Designing a nanobody against corrinoid adenosyltransferase MMAB

Target, MMAB: MKIYTKTGDKGTSALFSGERRPKNDEVFEALGTTDELTSHLGLAREYCDEQNNGLSEKLEKIQCLLQDIGSNIATPRGHSNDARKARTTFDEDGGLVAELEKWIDDMDETLPPLKNFILPSGGRAASSLHIARSVCRRAERRVHPLIDKDDADSTTGKYLNRLSDFLFNAARYAAQKEGKEEVIYKKQKAGSNQ

Starting nanobody, numbered sequentially along its chain: EVQLVESGGGLVQTGGSLRLSCTASGSISRFLFMGWYRQVPGTQYELVAGISSSRRTYYEDSVKGRFTISRDNAKNTLYLQMNSLKPEDTGMYYCAGLSGGGLRLSWGQGTQVTVSS

Computed backbone of the complex, before any changes:
């Protein structure tokens, strides 16, 4: 479903409520970042399928949940009727966040302990998951002003926060499954050029 | 941006004990990994003990059985109980945590541990 109208050339867009706001409004920043995130997950899924690393189904479910988060964001709680709010409530019982936490821990049990900090790396699936991870952090930052105003469910922020942790573990998991090495961070010193 | 502050270092005799604490300015439940690192003079930082979000622990071979890492999420504090200390345990000990989806490595300022013969 499209949430934008043709009047976007005037620097405004419509919400699900029918309200029109400037395109740089906090709601449209959050929706745009969420759209960017699911697009990167779509790319990451292509690489995960290519390598058969077992992540594709989880990522597809996450993309569906990002659509549900978008619906919550596009239905400002302070400016929408009760029926619209009820239809767009996100993770009311916390079960979706708990599912992410379980998936994080399941992967952690199979991953080697981190003895060194790593740079985003580990092959194309892992690298695309690291891009998605960083965009996920931006999406969380964009949703928080809406949560602070009680216009979005706080569970959307909780989910995005935990999702970035999931994507980190998923990137490491993909690298491990594909036999790719991760690049180790080393603290740099000024003037160490010989 | 969670800040980490270590305490509990000091001078102790061989065979003694110390308990290092690392207090965070925010929730530590969001860290995917926390650990204690030691800087041996002239070398890189080395992980001494670590604990993951799923509570898996790691210990360097030279400290296994003597050191115990634990975390108290309610107090936002990471601990290192150090027993049966040896002179080779002397060093600067740093608390570190990996947070923000693995993007950010947070370090404390360090606490000195000196074990005398």
């Amino acid at each position: 479903m499209k949430i934008y109208t043709k009047t976007g050339d005037k620097g405004t867009s419509a919400l699900f409520s029918g309200e029109r706001r400037p395109k740089n409004d906090e709601v449209f920043e959050a929706l745009g970042t969420t759209d960017e995130l699911t697009s990167h997950l779509g790319l990451a899924r292509e690489y995960c399928d290519e390598q058969n690393n077992g992540l594709s189904e989880k990522l597809e479910k996450i993309q569906c949940l990002l659509q549900d988060i978008g619906s919550n964001i596009a239905t400002p709680r302070g400016h929408s009727n009760d029926a619209r709010k009820a239809r767009t409530t996100f993770d009311e019982d916390g079960g979706l966040v708990a599912e992410l936490e379980k998936w994080i821990d399941d992967m952690d049990e199979t991953l080697p302990p981190l003895k060194n900090f790593i740079l985003p790396s580990g092959g194309r699936a892992a690298s695309s998951l690291h891009i998605a991870r960083s965009v996920c952090r931006r999406a969380e930052r964009r949703v928080h002003p809406l949560i602070d105003k009680d216009d979005a469910d706080s569970t959307t922020g909780k989910y995005l926060n935990r999702l970035s942790d999931f994507l980190f573990n998923a990137a490491r998991y993909a690298a491990q499954k594909e036999g790719k090495e991760e690049v180790i961070y080393k603290k740099q010193k000024a003037g160490s050029n010989q | 941006e969670v800040q980490l502050v270590e305490s509990g270092g000091g001078l102790v005799q061989t065979g003694g004990s110390l308990r290092l604490s690392c207090t965070a300015s925010g929730s530590i439940s969001r860290f995917l990994f926390m650990g204690w690192y030691r800087q041996v003079p002239g070398t890189q930082y080395e992980l001494v003990a670590g604990i993951s979000s799923s509570r898996r622990t790691y210990y360097e071979d030279s400290v296994k059985g003597r050191f115990t890492i634990s975390r108290d999420n309610a107090k936002n504090t990471l601990y290192l109980q150090m027993n049966s200390l040896k002179p080779e345990d002397t060093g600067m000990y740093y608390c570190a945590g990996l947070s923000g989806g693995g993007l950010r490595l947070s370090w404390g300022q360090g606490t000195q541990v000196t074990v005398s013969s």

All structures and changes in binding described here come from computation, not from measurement.

1. What happens with G100V, in the binder's CDR3? It is predicted to diminish binding. Valine keeps the backbone hydrogen bond that glycine makes to target R137, so the contacts do not explain the setback. The starting design remains the baseline.

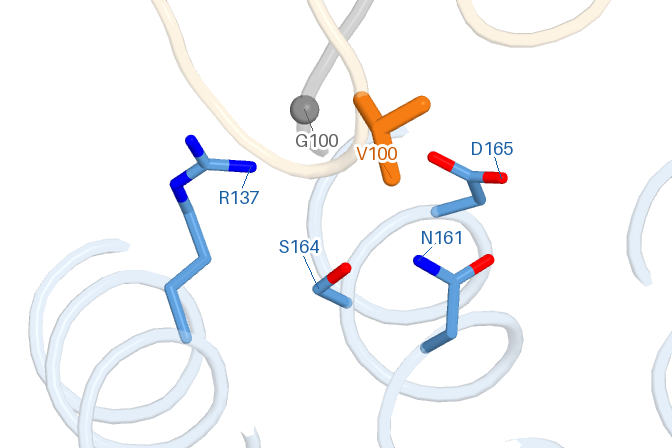
G100V near target R137, N161, S164 and D165, with the old side chain gray, the new one orange and target residues blue. The close-ups each come from a single predicted structure, whose polar contacts are dashed; the text goes by what most predictions agree on, which may be fewer bonds.

2. How does G101E fare, one step along the loop? The variant is predicted to bind worse. The glycine backbone hydrogen-bonds to target R133 and D165, whereas glutamate forms salt bridges with target R137 and R141. The pose shifts, and binder R30 ends up near the like charge of R137. The new ion pairs apparently cannot repay the lost fit, and the mutation is dropped.

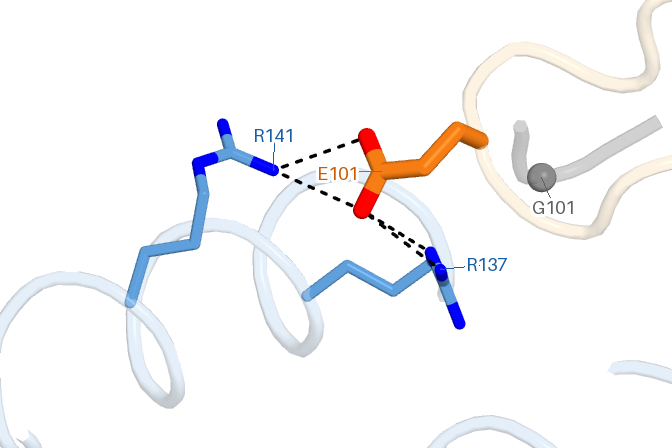
G101E with target R137 and R141, the old binder overlaid on the new pose.

3. What does F33Y do in CDR1? Predicted binding is essentially unchanged. Phenylalanine only grazes target L114, and tyrosine rests more fully against it, but with no evident benefit. The baseline keeps F33.

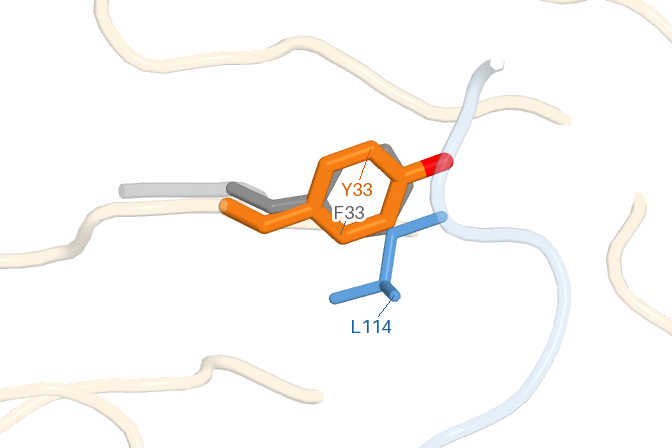
F33Y beside target L114.

4. What about G101Y in CDR3? It comes out behind in the prediction and is set aside. No reliable pose emerges, so its contacts cannot be read. A large ring may be hard to fit where the glycine backbone meets target R133 and D165.

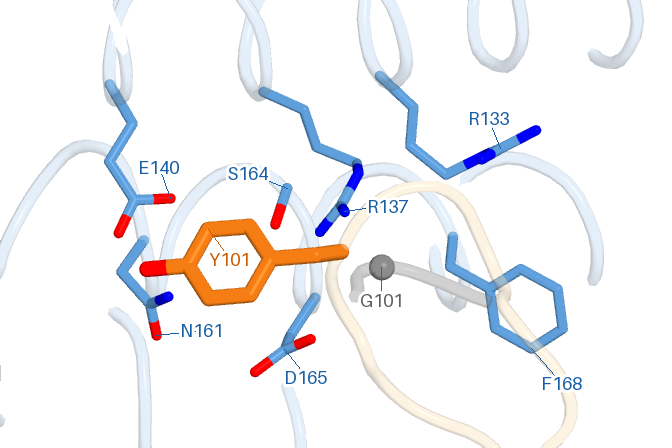
G101Y overlaid on the earlier design's pose, among target residues including R133, R137 and D165.

5. What is the effect of Y58K in CDR2? This mutation is predicted to diminish binding. Tyrosine lies against target P113 and K115, while lysine reaches instead to the backbone of target D108 and L111. Binder S52 and S54 lose their hydrogen bonds to D108, although S54 finds target D105. The ring probably helps seat CDR2, and Y58 stays.

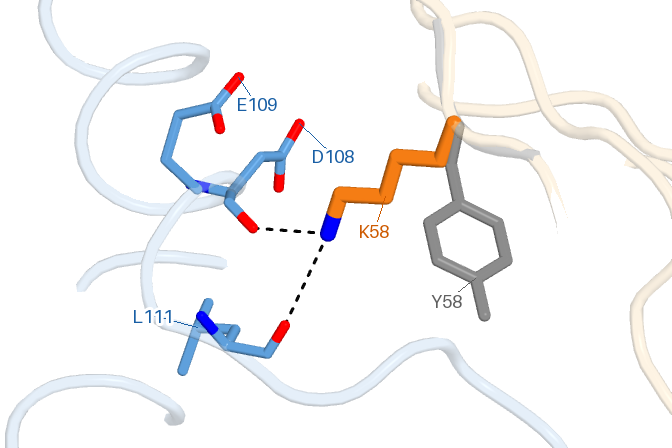
Y58K with target D108, E109 and L111, the old binder overlaid on the new pose.

6. How does the binder respond to G101F? It is predicted to bind worse. Phenylalanine leans on target R137 and R141, but the backbone bonds to target R133 and D165 disappear, as does the bond from binder G100 to R137. Packing seems a poor substitute for these bonds, so the baseline stands.

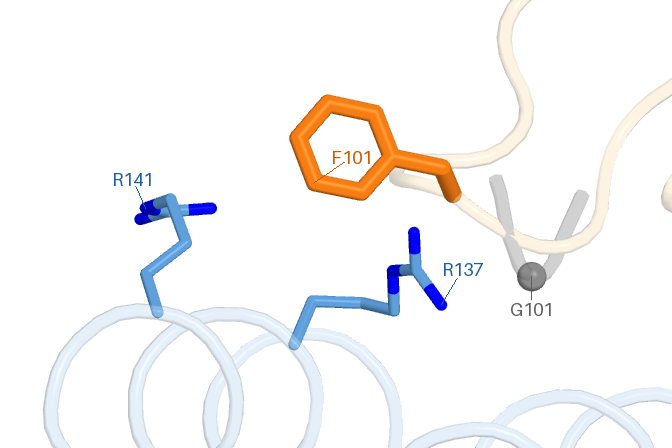
G101F with target R137 and R141, the old binder overlaid on the new pose.

7. What comes of pairing F33W in CDR1 with R56K in CDR2? Together they are predicted to boost binding. Where phenylalanine only brushed target L114, tryptophan covers target P113, L114 and F117 and hydrogen-bonds to the L114 backbone, which its broad ring and NH group equip it to do. At binder position 56, arginine bonds to the backbone of target D108 and L111 and rests on E109; lysine bonds to the backbone of E109 and L111. Neither mutation is tested alone, so the credit is shared, and both enter the baseline.

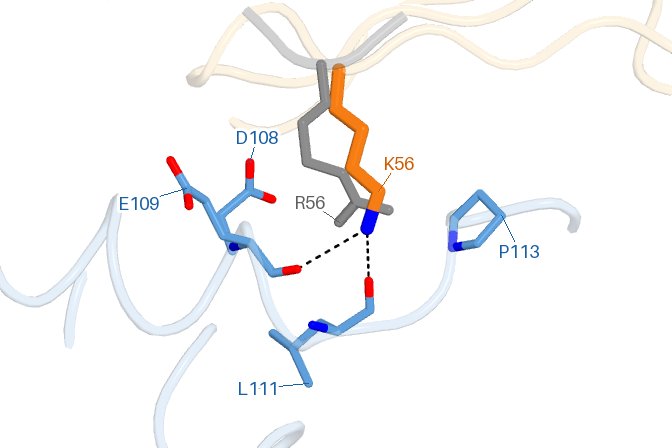
R56K with target D108, E109, L111 and P113.

8. Where does L103M in CDR3 lead? It comes out ahead in the prediction. Leucine lies against target R137, whereas methionine settles among target I118, L119, P120, H130, R133 and F168. Its flexible, unbranched chain probably suits this largely nonpolar pocket well enough to outweigh the lost contacts of binder Y37 with target F117 and binder G100 with R137. M103 is carried forward.

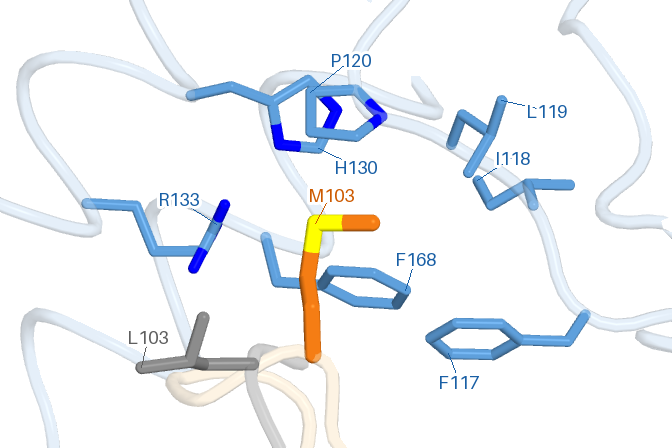
L103M among target F117, I118, L119, P120, H130, R133 and F168.

9. What does G101D do on this baseline? The variant is predicted to bind far worse and is discarded. As in round 2, the acid trades glycine's backbone bonds for salt bridges to target R137 and R141, and the pose moves. Binder M103 also loses touch with target L119. Complementary charge seems insufficient when the loop's fit is disturbed.

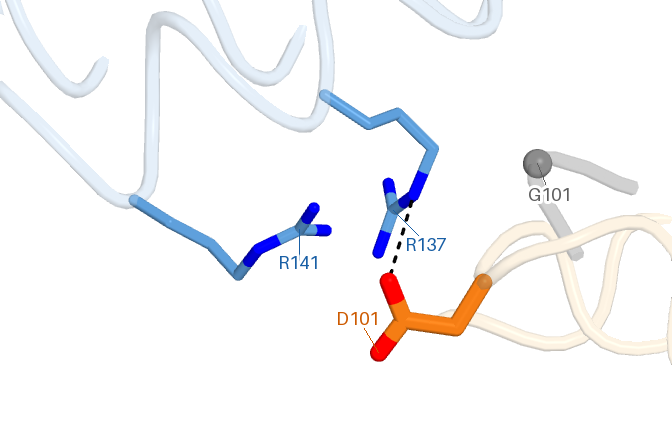
G101D with target R137 and R141, the old binder overlaid on the new pose.

10. What if L98A and G101E come together in CDR3? The pair comes out about level in the prediction. Leucine touches target F117 and F168, but alanine reaches only F168. Glutamate exchanges the backbone bonds for a salt bridge to target R137, and in the shifted pose binder Y37 bonds to the backbone of target L114. The smaller residue at 98 might help accommodate glutamate, but the baseline has also changed since round 2, so the cause is uncertain. Neither mutation is kept.

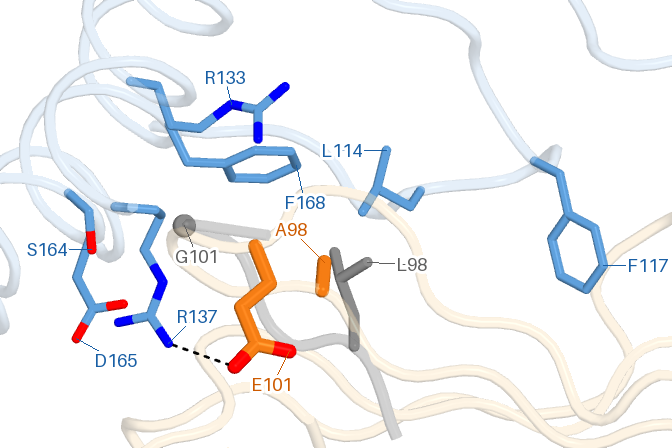
L98A and G101E among target residues including F117, R133, R137, D165 and F168.

11. How do L32N in CDR1 and S53L in CDR2 fare together? They are predicted to diminish binding. Leucine at 32 rests on target D165 and F168; asparagine keeps F168 and hydrogen-bonds to target N169, while binder R30 pairs with D165. At 53, leucine, like serine, only skims target I104 and D105, now also grazing D108. Either mutation could be responsible, and both are dropped.

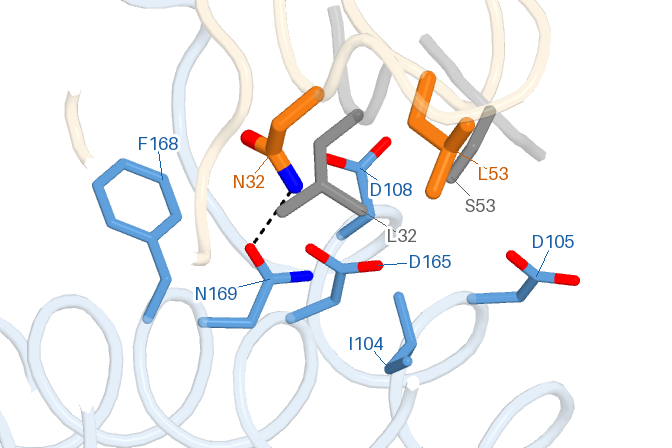
L32N and S53L with target I104, D105, D108, D165, F168 and N169.

12. What does L32S do by itself? It comes out behind in the prediction. Serine loses leucine's contact with target D165 and scarcely reaches F168, and binder S54 no longer packs against target D105. In line with round 11, this suggests that position 32 benefits from nonpolar bulk. L32 stays.

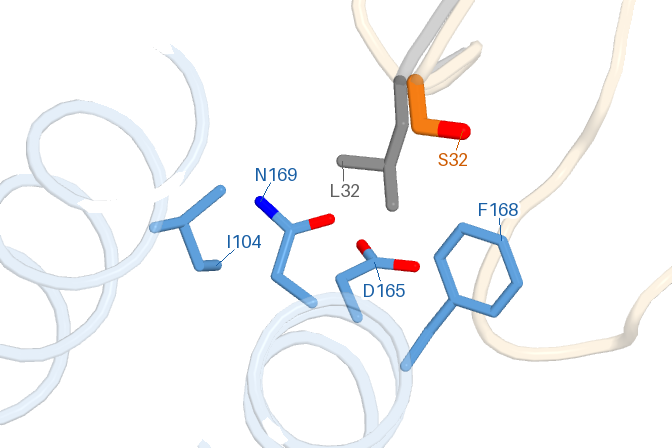
L32S near target I104, D165, F168 and N169.

13. How does G101R in CDR3 turn out? It is predicted to diminish binding sharply. Arginine gains a salt bridge to target E140 and a backbone bond to target R137, but gives up the bonds to R133 and D165 and brings its positive charge close to that of R137. Repulsion may add to the cost of replacing glycine, which the baseline retains.

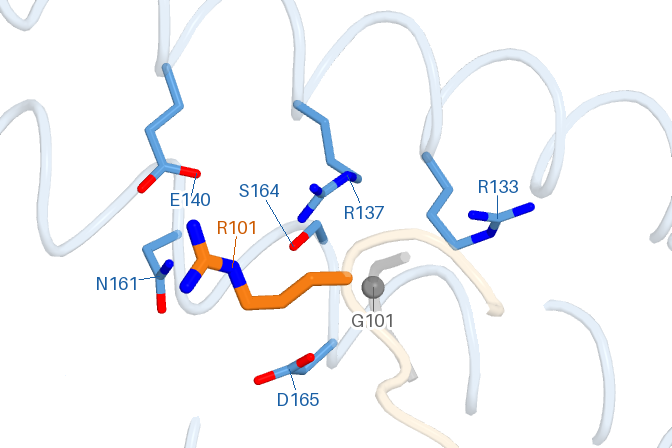
G101R among target R133, R137, E140, N161, S164 and D165.

14. What follows from L105P in CDR3? The variant is predicted to bind better. Both leucine and proline lie against target F117, but now binder W33 and Y37 gain packing there too, and Y37 bonds to the backbone of target L114. Binder K56 loses its bond to target L111. Proline's compact, rigid ring may let its neighbours close around F117, and it joins the baseline.

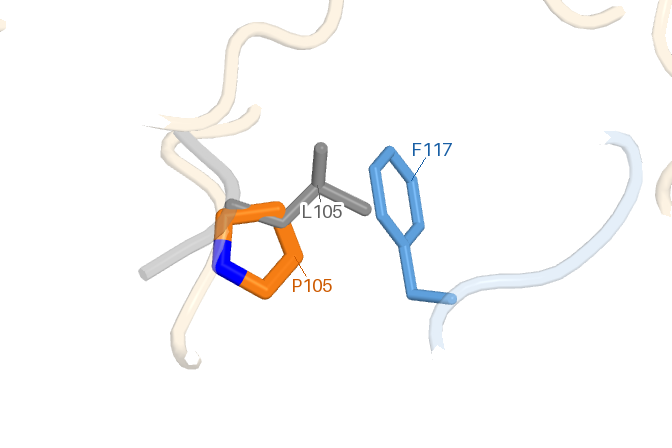
L105P beside target F117.

15. What is the result of A96F, at the base of CDR3? It is predicted to diminish binding. Phenylalanine touches target F117 as alanine does, but binder W33 loses its contact with F117 and binder Y37 its bond to target L114. New hydrogen bonds from binder W33, S53 and K56 do not appear to compensate. The larger ring may crowd this site, so A96 remains.

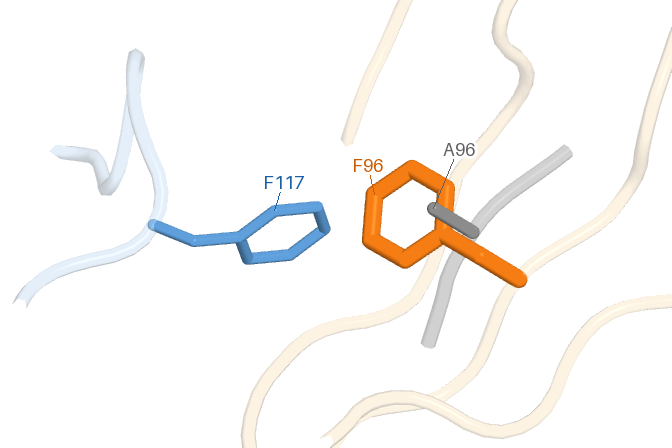
A96F beside target F117.

The best design is the baseline from round 14, carrying F33W, R56K, L103M and L105P. It is predicted to bind far better than the starting nanobody, and its interface is modelled with confidence.

Final sequence: EVQLVESGGGLVQTGGSLRLSCTASGSISRFLWMGWYRQVPGTQYELVAGISSSRKTYYEDSVKGRFTISRDNAKNTLYLQMNSLKPEDTGMYYCAGLSGGGMRPSWGQGTQVTVSS

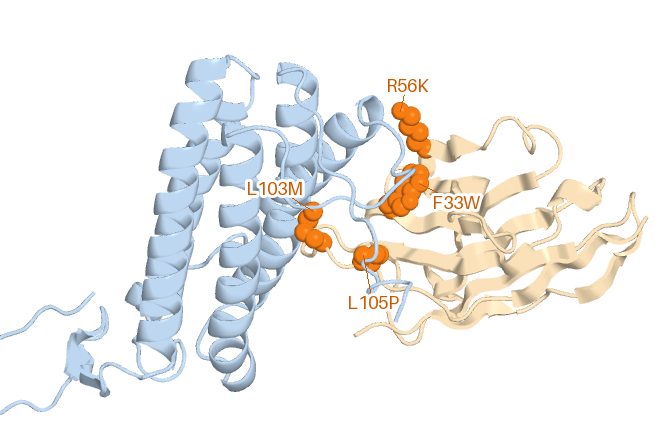
The final complex, with the target pale blue, the binder pale orange and the side chains that differ from the start as orange spheres.

What does this target want from a binder? The predictions favor close nonpolar packing along the target loop from P113 to P120. Target F117 is surrounded by binder W33, Y37, A96, L98, P105 and W107, with a small side chain preferred at 96 and proline preferred to leucine at 105. Flexible M103 fills the pocket between that loop and target H130, R133 and F168. Leucine at 32 suits F168, and an aromatic ring at 58 suits P113 and K115. On the polar side, binder S52 and S54 hydrogen-bond to target D108 and K56 to the E109 backbone, though K56 and W33 are supported only as a pair.

The predictions also favor glycine over valine at binder position 100, and glycine at 101, where the backbone bonds to target R133 and D165. Every lone substitution tried at 101 is predicted to bind worse, whether acidic, basic or aromatic. They argue against small polar residues at 32, lysine at 58, a bulky ring at 96, and salt bridges gained at the expense of the CDR3 backbone's fit.